Interviewer: The target is a bacterial PEP-CTERM/exosortase A-associated glycosyltransferase: MADYQCTLGGNRVDFNDDPRVHEAPEFYCLDPELWQPEIAIPEQQLLPRLPEGGVRLYHSVGHRDERTRSDGVNIKSSHLYLPLIERLRGEGMVLELIEPTGIPNKEVRFLQVQADIFLDMLTYGWFGANIREAMMLGKPVICFIRPEWLESVREELPDYAEELPVVSATPQTVESVLRDLIAHPQKRREIGRRSREFALKWHSASAGGKRFDAIYRALLAGDPLLRHRN

The starting nanobody, numbered sequentially, is: QVQLQESGGGLVQAGGSLRLSCVASGRSFILYDFVWFRQAPGKERKFVAAIKDESTNYAESVKGRFTISRDNAKNTVHLQMNSLKPEDTAVYYCHSELQYQNRDYWGKGTQVTVSS

Structure prediction before any mutation:
Amino acid sequence: MADYQCTLGGNRVDFNDDPRVHEAPEFYCLDPELWQPEIAIPEQQLLPRLPEGGVRLYHSVGHRDERTRSDGVNIKSSHLYLPLIERLRGEGMVLELIEPTGIPNKEVRFLQVQADIFLDMLTYGWFGANIREAMMLGKPVICFIRPEWLESVREELPDYAEELPVVSATPQTVESVLRDLIAHPQKRREIGRRSREFALKWHSASAGGKRFDAIYRALLAGDPLLRHRN
Amino acid sequence: QVQLQESGGGLVQAGGSLRLSCVASGRSFILYDFVWFRQAPGKERKFVAAIKDESTNYAESVKGRFTISRDNAKNTVHLQMNSLKPEDTAVYYCHSELQYQNRDYWGKGTQVTVSS
């Protein structure tokens, strides 16, 4: 049935102005029992305890060698994050970087849950599965959120756009944002709380099932309008 | 999302004091910066004082007379206004900005009238 068309990311704002194509960032869902802040971590994946004040940073680039230019530029902005982290270490900050490679998706959550801050794309202006996972695990996430994309989402999902707890940063602001989050564990905890709450509401498997059912019922009833799907 | 409710305005003689309060309903109070603005009749809204975390900033016209503070346990921001002058007469608005997310919210305002 092709009566409902949607996109998870910035496709509408960049390449698709068809009003029949919906912004549907909420259609990526997770099992909140598998992706929870208090999951038991297998001993072989348990990371060493950091000194007091130490902060764990998570940065993942799928297929890094293939997606990274010779000058270090890639889709996840590693060329901005990695030198920044080294400078902050040089200033005396205790920072551990988690860069997973080749780990099955179900197992990666055990590393993700041990991170304090997730570091993601600074240039595209929307986010993928990694960010939704981080939010379900109750973690603060740095990622650029493009105003045009957010307003496109707001037209259809005003509460999603209003509640989105992602910490937006650009290449020009990321240093100040990261320094602030490193220095303020209370802020990290509160952003993390908002992240988990948001993900439970919008990205849990049951929430996705309810929205799919509502769309299906509207199509069966001949109701073409699914705007403001709060 | 936060809702802001101002209180503490009223009529006071020149040289007197008032304490304005802004109560923020909602969660995540520690993630918000707060600014007091004021607007006299027929004039543009003007900056009065701001508090970001522990840092404060004041308009030159109120430095030394006004003090902005926040009580995170009570989700409340205060503006202590001393040595009030007739030119301080305005509607005072509480404004909040959610850190990192380019979202802001306004209260409905509270009237302050300073008689000579």

Designer: All structures and outcomes here are predictions, with no measurements behind them.

Interviewer: If we mutate the binder's Gln101 to Leu, should we expect improvement?

Designer: No, expect a large decline. This CDR3 glutamine hydrogen-bonds to the target backbone at Pro165 and Val166. Leucine's side chain cannot, which may matter here, but the mutant has no reliable pose to inspect.

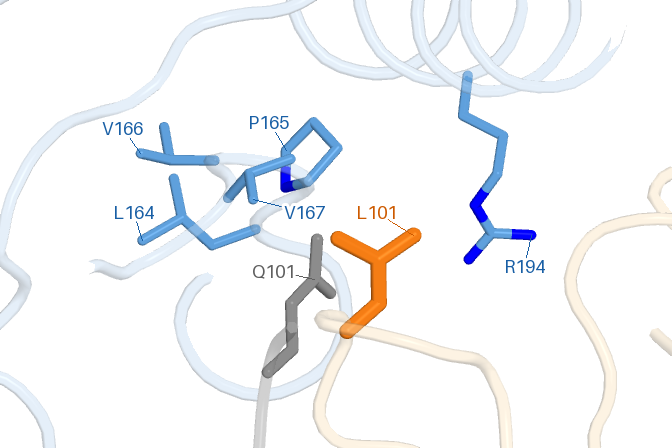
Gln101 to Leu near target Pro165 and Val166, with the old side chain gray, the new orange and target residues blue. Only one of the repeated predictions is pictured each time, with dashes for its possible hydrogen bonds; some don't hold up in repeat predictions, and the text doesn't count them.

Interviewer: Is the Lys52 to Arg mutant stronger than the running best?

Designer: No, it is predicted to be equivalent. This CDR2 lysine makes no lasting contact, and arginine only puts a positive charge near the target's Lys187. Lysine stays.

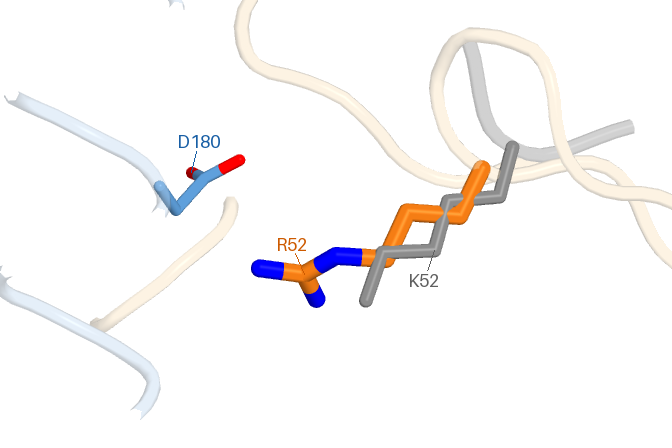
Lys52 to Arg, with target Asp180.

Interviewer: Is Ile30 to His expected to enhance or reduce affinity?

Designer: It is expected to reduce it sharply. In CDR1, isoleucine rests against the target's helical Gln186 and Glu190. A polar ring may suit that spot less well, though the mutant's placement is uncertain.

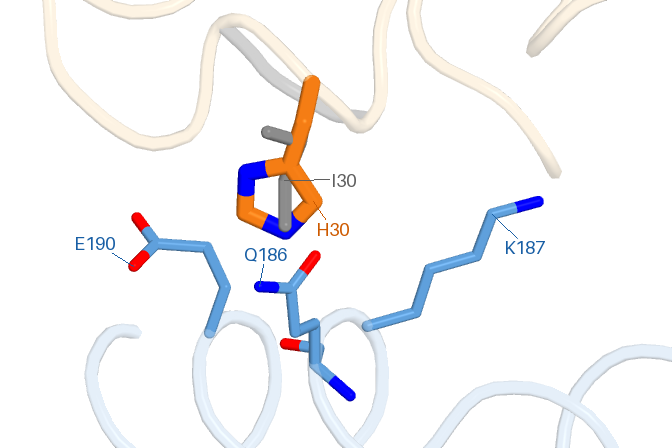
Ile30 to His, overlaid on the earlier pose, with target Gln186, Lys187 and Glu190.

Interviewer: Would Leu98 to Asp compromise the binder's hold?

Designer: Unlikely; the predicted hold tightens, making this the running best. The CDR3 leucine only grazes target Arg194, whereas aspartate forms a salt bridge with it. Binder Ser28 and Leu31 also gain contacts with that arginine, plausibly outweighing losses such as the salt bridge from binder Arg27 to target Glu197.

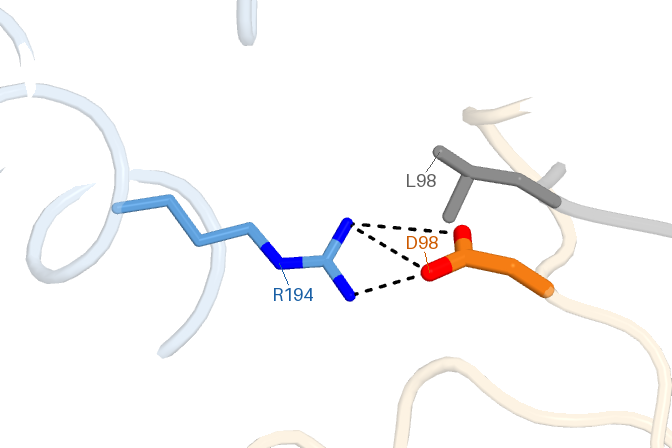
Leu98 to Asp, with target Arg194.

Interviewer: Would ordering Gln101 to Leu, Asn102 to Pro and Asp104 to Gln together give me a better binder?

Designer: Yes, a better one is predicted, and all three carry forward. Position 101 trades hydrogen bonds for hydrophobic packing against target Ile145 and Leu164. Asn102 only brushes target Glu162, while proline sits against target Leu150. Position 104 remains out of steady contact, and binder Tyr100 gains a backbone hydrogen bond with target Ser168. Leu101 fares differently in this new context, but no single mutation can take the credit.

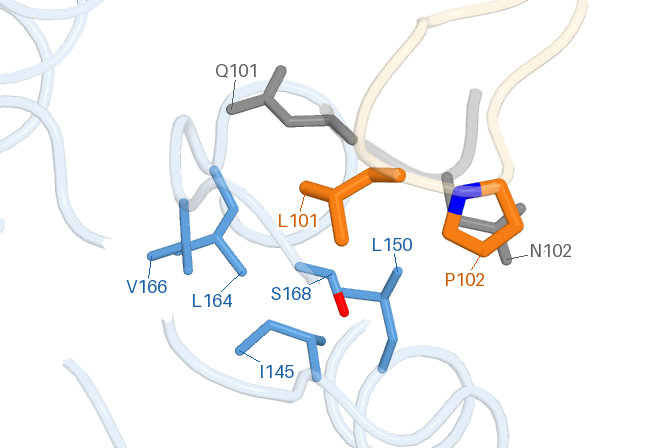
Gln101 to Leu and Asn102 to Pro, with the old binder overlaid on the new pose, near target Ile145, Leu150 and Leu164.

Interviewer: If we introduce Ile30 to His on this background, should we expect improvement?

Designer: No, expect a steep decline again. Histidine keeps contact with target Gln186 and exchanges target Lys187 for Glu190, while binder Ser28 loses packing and a hydrogen bond there. The ring may be unsettling its own loop.

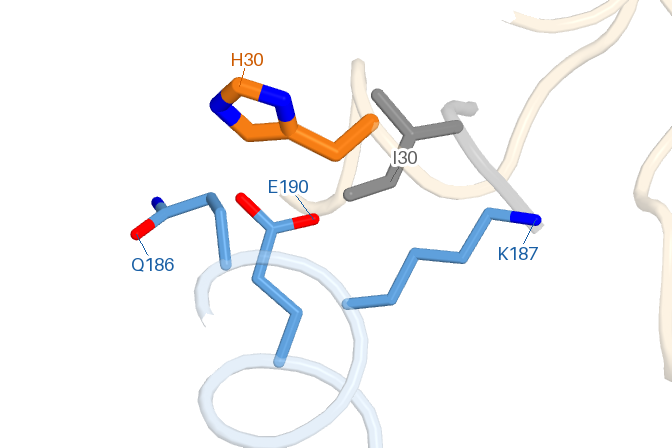
Ile30 to His, with target Gln186, Lys187 and Glu190.

Interviewer: Is a mutant with Ile30 to Asp, Pro102 to Trp and Arg103 to Tyr stronger than the running best?

Designer: No, it is computed to be far weaker. The mutations put at risk Ile30's packing, Pro102's contact with target Leu150, and Arg103's hydrogen bonds to the target backbone at Ala161, Glu162 and Leu164. No dependable pose emerges, and their effects cannot be separated.

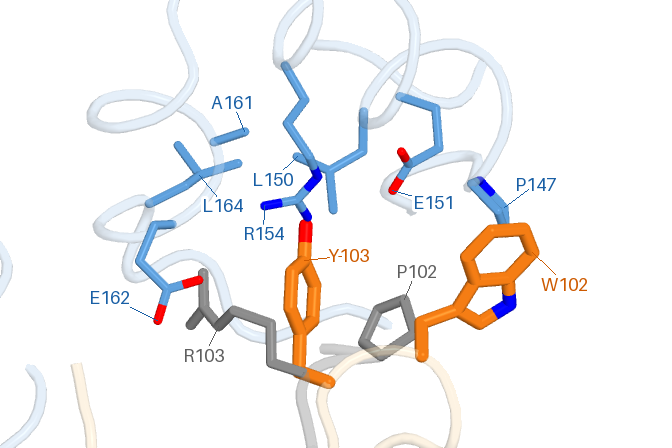
Arg103 to Tyr and Pro102 to Trp, overlaid on the earlier pose, with target Leu150, Ala161, Glu162 and Leu164.

Interviewer: Should Tyr100 to Arg enhance affinity or reduce it?

Designer: A large reduction is expected. This CDR3 tyrosine lies against target Val167 and Ile191 and hydrogen-bonds to target Asp180. A charged side chain probably suits that partly hydrophobic site poorly, although the mutant cannot be placed with confidence.

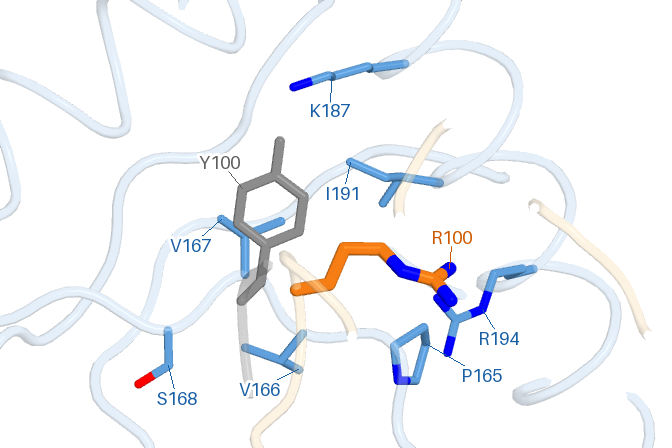
Tyr100 to Arg, overlaid on the earlier pose, with target Val167, Ser168 and Ile191.

Interviewer: Would Leu31 to Phe, Asp53 to Lys and Leu101 to Tyr compromise the hold?

Designer: Yes, severely, by prediction. Leu31 in CDR1 nestles against the target helix around Ile191, Asp53 in CDR2 pairs with target Lys187, and Leu101 covers target Ile145 and Leu164. Larger rings might crowd their sites and lysine might repel Lys187, but there is no trustworthy pose to settle it.

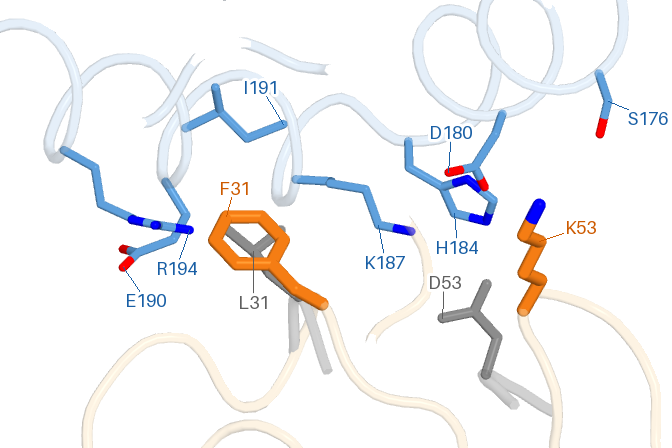
Leu31 to Phe and Asp53 to Lys, with target Asp180, Lys187 and Ile191.

Interviewer: Would ordering Arg103 to Phe give me a better binder?

Designer: No, a much worse one is predicted. Phenylalanine leans on target Leu150 and Arg154, giving up arginine's hydrogen bonds to the target backbone. That packing seems a poor substitute for a side chain that donates to carbonyl oxygens.

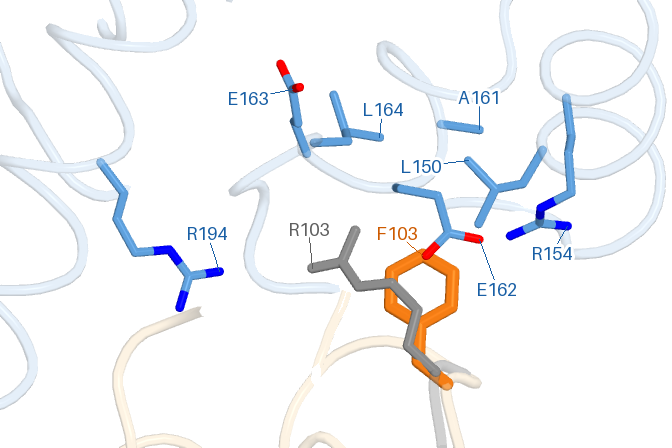
Arg103 to Phe, with target Leu150, Arg154, Ala161, Glu162 and Leu164.

Interviewer: If we mutate Ser28 to Trp, should the binder improve?

Designer: No, expect a decline. The small CDR1 serine hydrogen-bonds to target Glu190, whereas tryptophan lies across target Arg193, Arg194 and Glu197. Binder Asp98 regains a salt bridge to target Arg194 that is absent in the running best, but these gains apparently do not compensate.

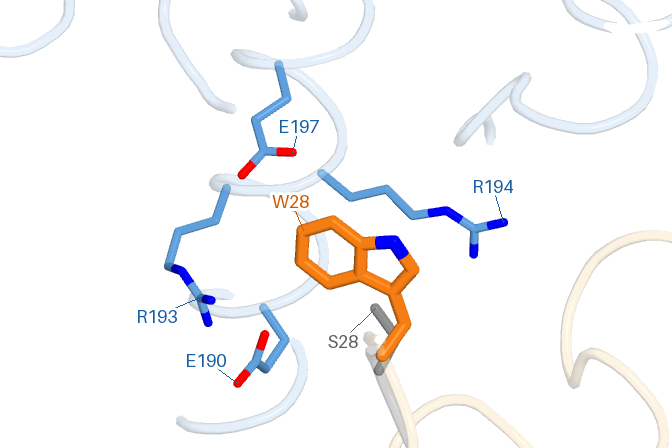
Ser28 to Trp, with target Glu190, Arg193, Arg194 and Glu197.

Interviewer: Is a mutant with Leu31 to Met, Gln99 to Gly and Tyr105 to Arg stronger?

Designer: No, it is modelled as far weaker. Methionine keeps only target Ile191 among leucine's partners, and glycine loses glutamine's hydrogen bond to target Lys187. Arg105 replaces tyrosine's contacts with target Glu162 by a salt bridge. Binder Tyr100 also loses its bond to target Ser168, suggesting a loosened CDR3, though no one mutation can be blamed.

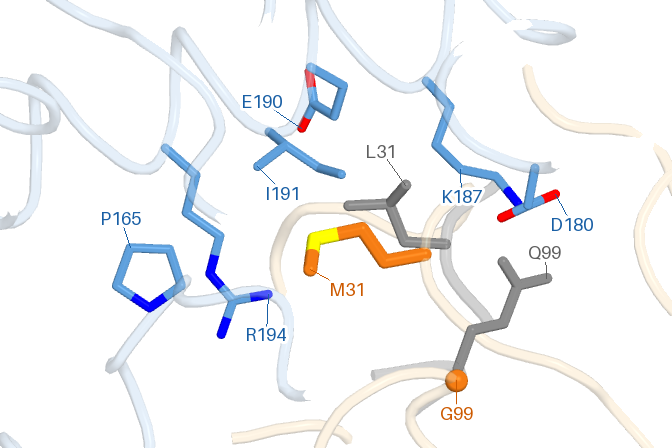
Leu31 to Met and Gln99 to Gly, with target Lys187, Glu190 and Ile191.

Interviewer: Is Asp98 to Tyr expected to enhance or reduce affinity?

Designer: It is expected to enhance it, and becomes the running best. Aspartate by now hardly reaches target Arg194, and tyrosine has no stable partner on the target. Binder Ser28 gains a hydrogen bond to that arginine, but the contacts do not clearly explain the improvement.

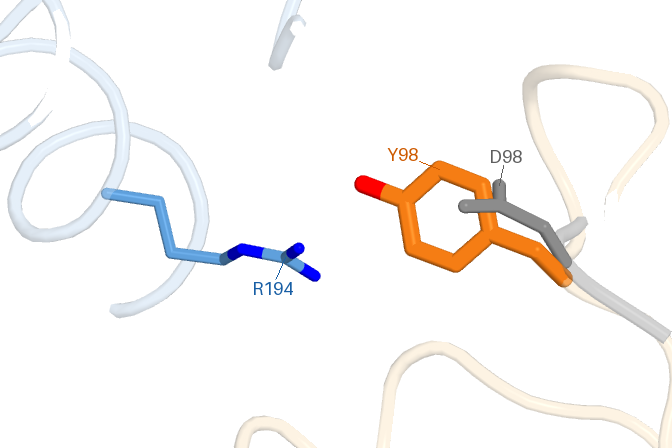
Asp98 to Tyr, with target Arg194.

Interviewer: Would Tyr100 to Val compromise the hold?

Designer: Yes, the predicted hold weakens greatly. Valine still touches target Val167 and Ile191 and keeps the backbone bond with target Ser168, but loses the hydrogen bond to target Asp180. Binder Pro102 also leaves target Leu150. Tyrosine's reach and hydroxyl may both matter.

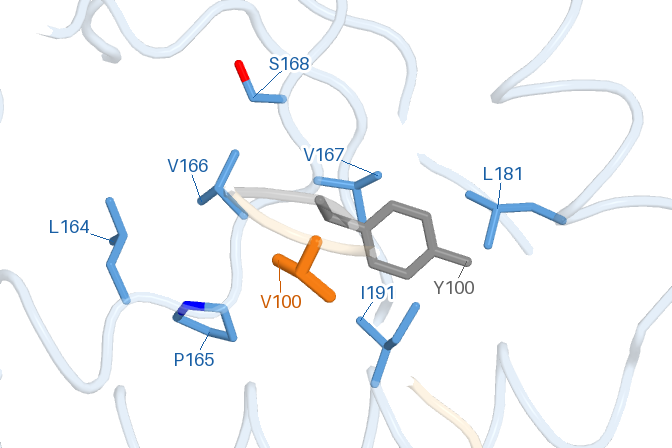
Tyr100 to Val, with target Pro165, Val167, Ser168 and Ile191.

Interviewer: Would ordering Tyr100 to Lys give me a better binder?

Designer: No, expect a far worse one. Lysine could in principle pair with target Asp180, yet no convincing pose appears. As with arginine, a flexible, charged chain seems unable to replace the ring.

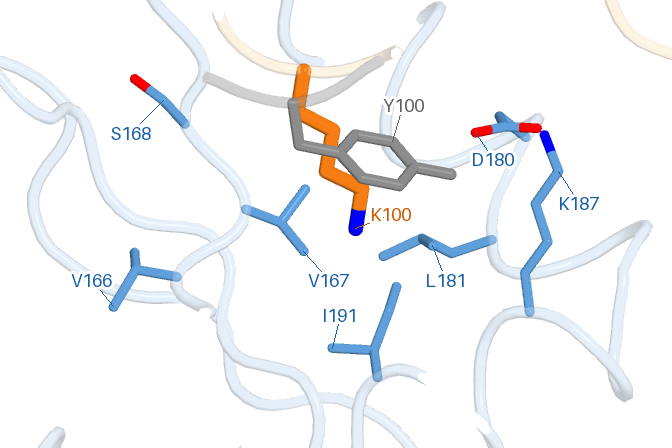
Tyr100 to Lys, overlaid on the earlier pose, with target Val167, Asp180 and Ile191.

Interviewer: If we combine Leu31 to Ile, Tyr100 to Phe and Arg103 to Lys, should we expect improvement?

Designer: No, expect a large decline. Isoleucine shifts from target Glu190 to Arg194, phenylalanine keeps its packing but cannot hydrogen-bond to target Asp180, and lysine bonds to the target backbone only at Glu162. The lost hydrogen bonds are plausible causes, though none of these conservative mutations is isolated.

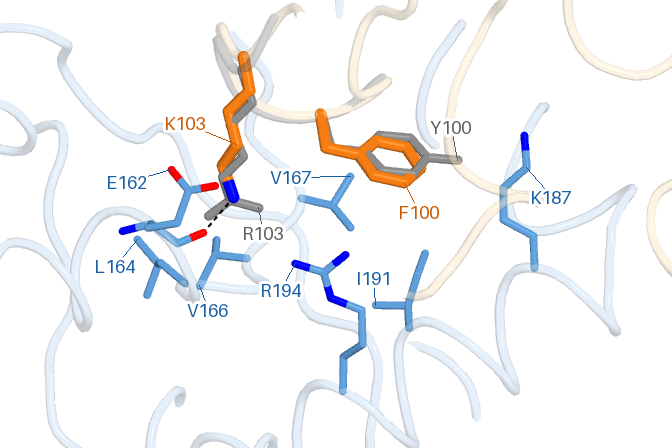
Tyr100 to Phe and Arg103 to Lys, with target Glu162, Val167 and Ile191.

Interviewer: Which design is best overall?

Designer: The one with Leu98 to Tyr, Gln101 to Leu, Asn102 to Pro and Asp104 to Gln, all in CDR3. It has a confidently modelled interface and is predicted to bind far better than the start. Its sequence is: QVQLQESGGGLVQAGGSLRLSCVASGRSFILYDFVWFRQAPGKERKFVAAIKDESTNYAESVKGRFTISRDNAKNTVHLQMNSLKPEDTAVYYCHSEYQYLPRQYWGKGTQVTVSS

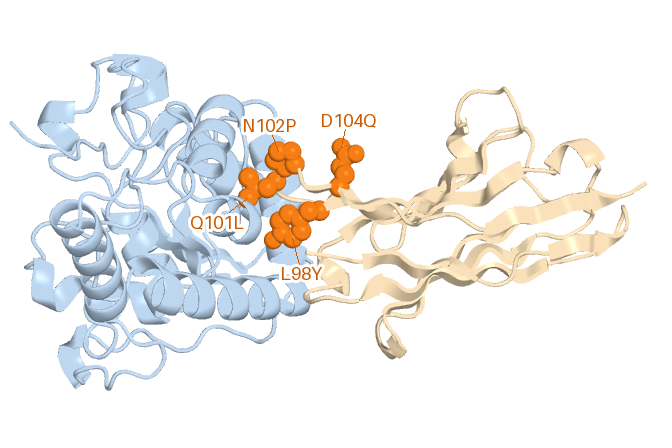
The final complex, with the target pale blue, the binder pale orange and side chains that differ from the start as orange spheres.

Interviewer: What does this target want from a binder?

Designer: The predictions favor a CDR3 that combines packing with well-placed hydrogen bonds. That means tyrosine at 100, spanning target Val167, Ile191 and Asp180, and arginine at 103, reaching the target backbone around Glu162. Between them, Leu101 and Pro102 cover the target's hydrophobic Ile145, Leu150 and Leu164, and are favored as a set with Gln104. Tyrosine is preferred at 98, for unclear reasons.

Along the target helix around Glu190, the predictions favor the binder's small, polar Ser28 and aliphatic Ile30. They also support keeping Leu31, Asp53 and Gln99 against target Lys187, though that evidence comes only from combined mutations. They disfavor positive charge or a short side chain at 100, an aromatic ring at 103, histidine at 30 and tryptophan at 28.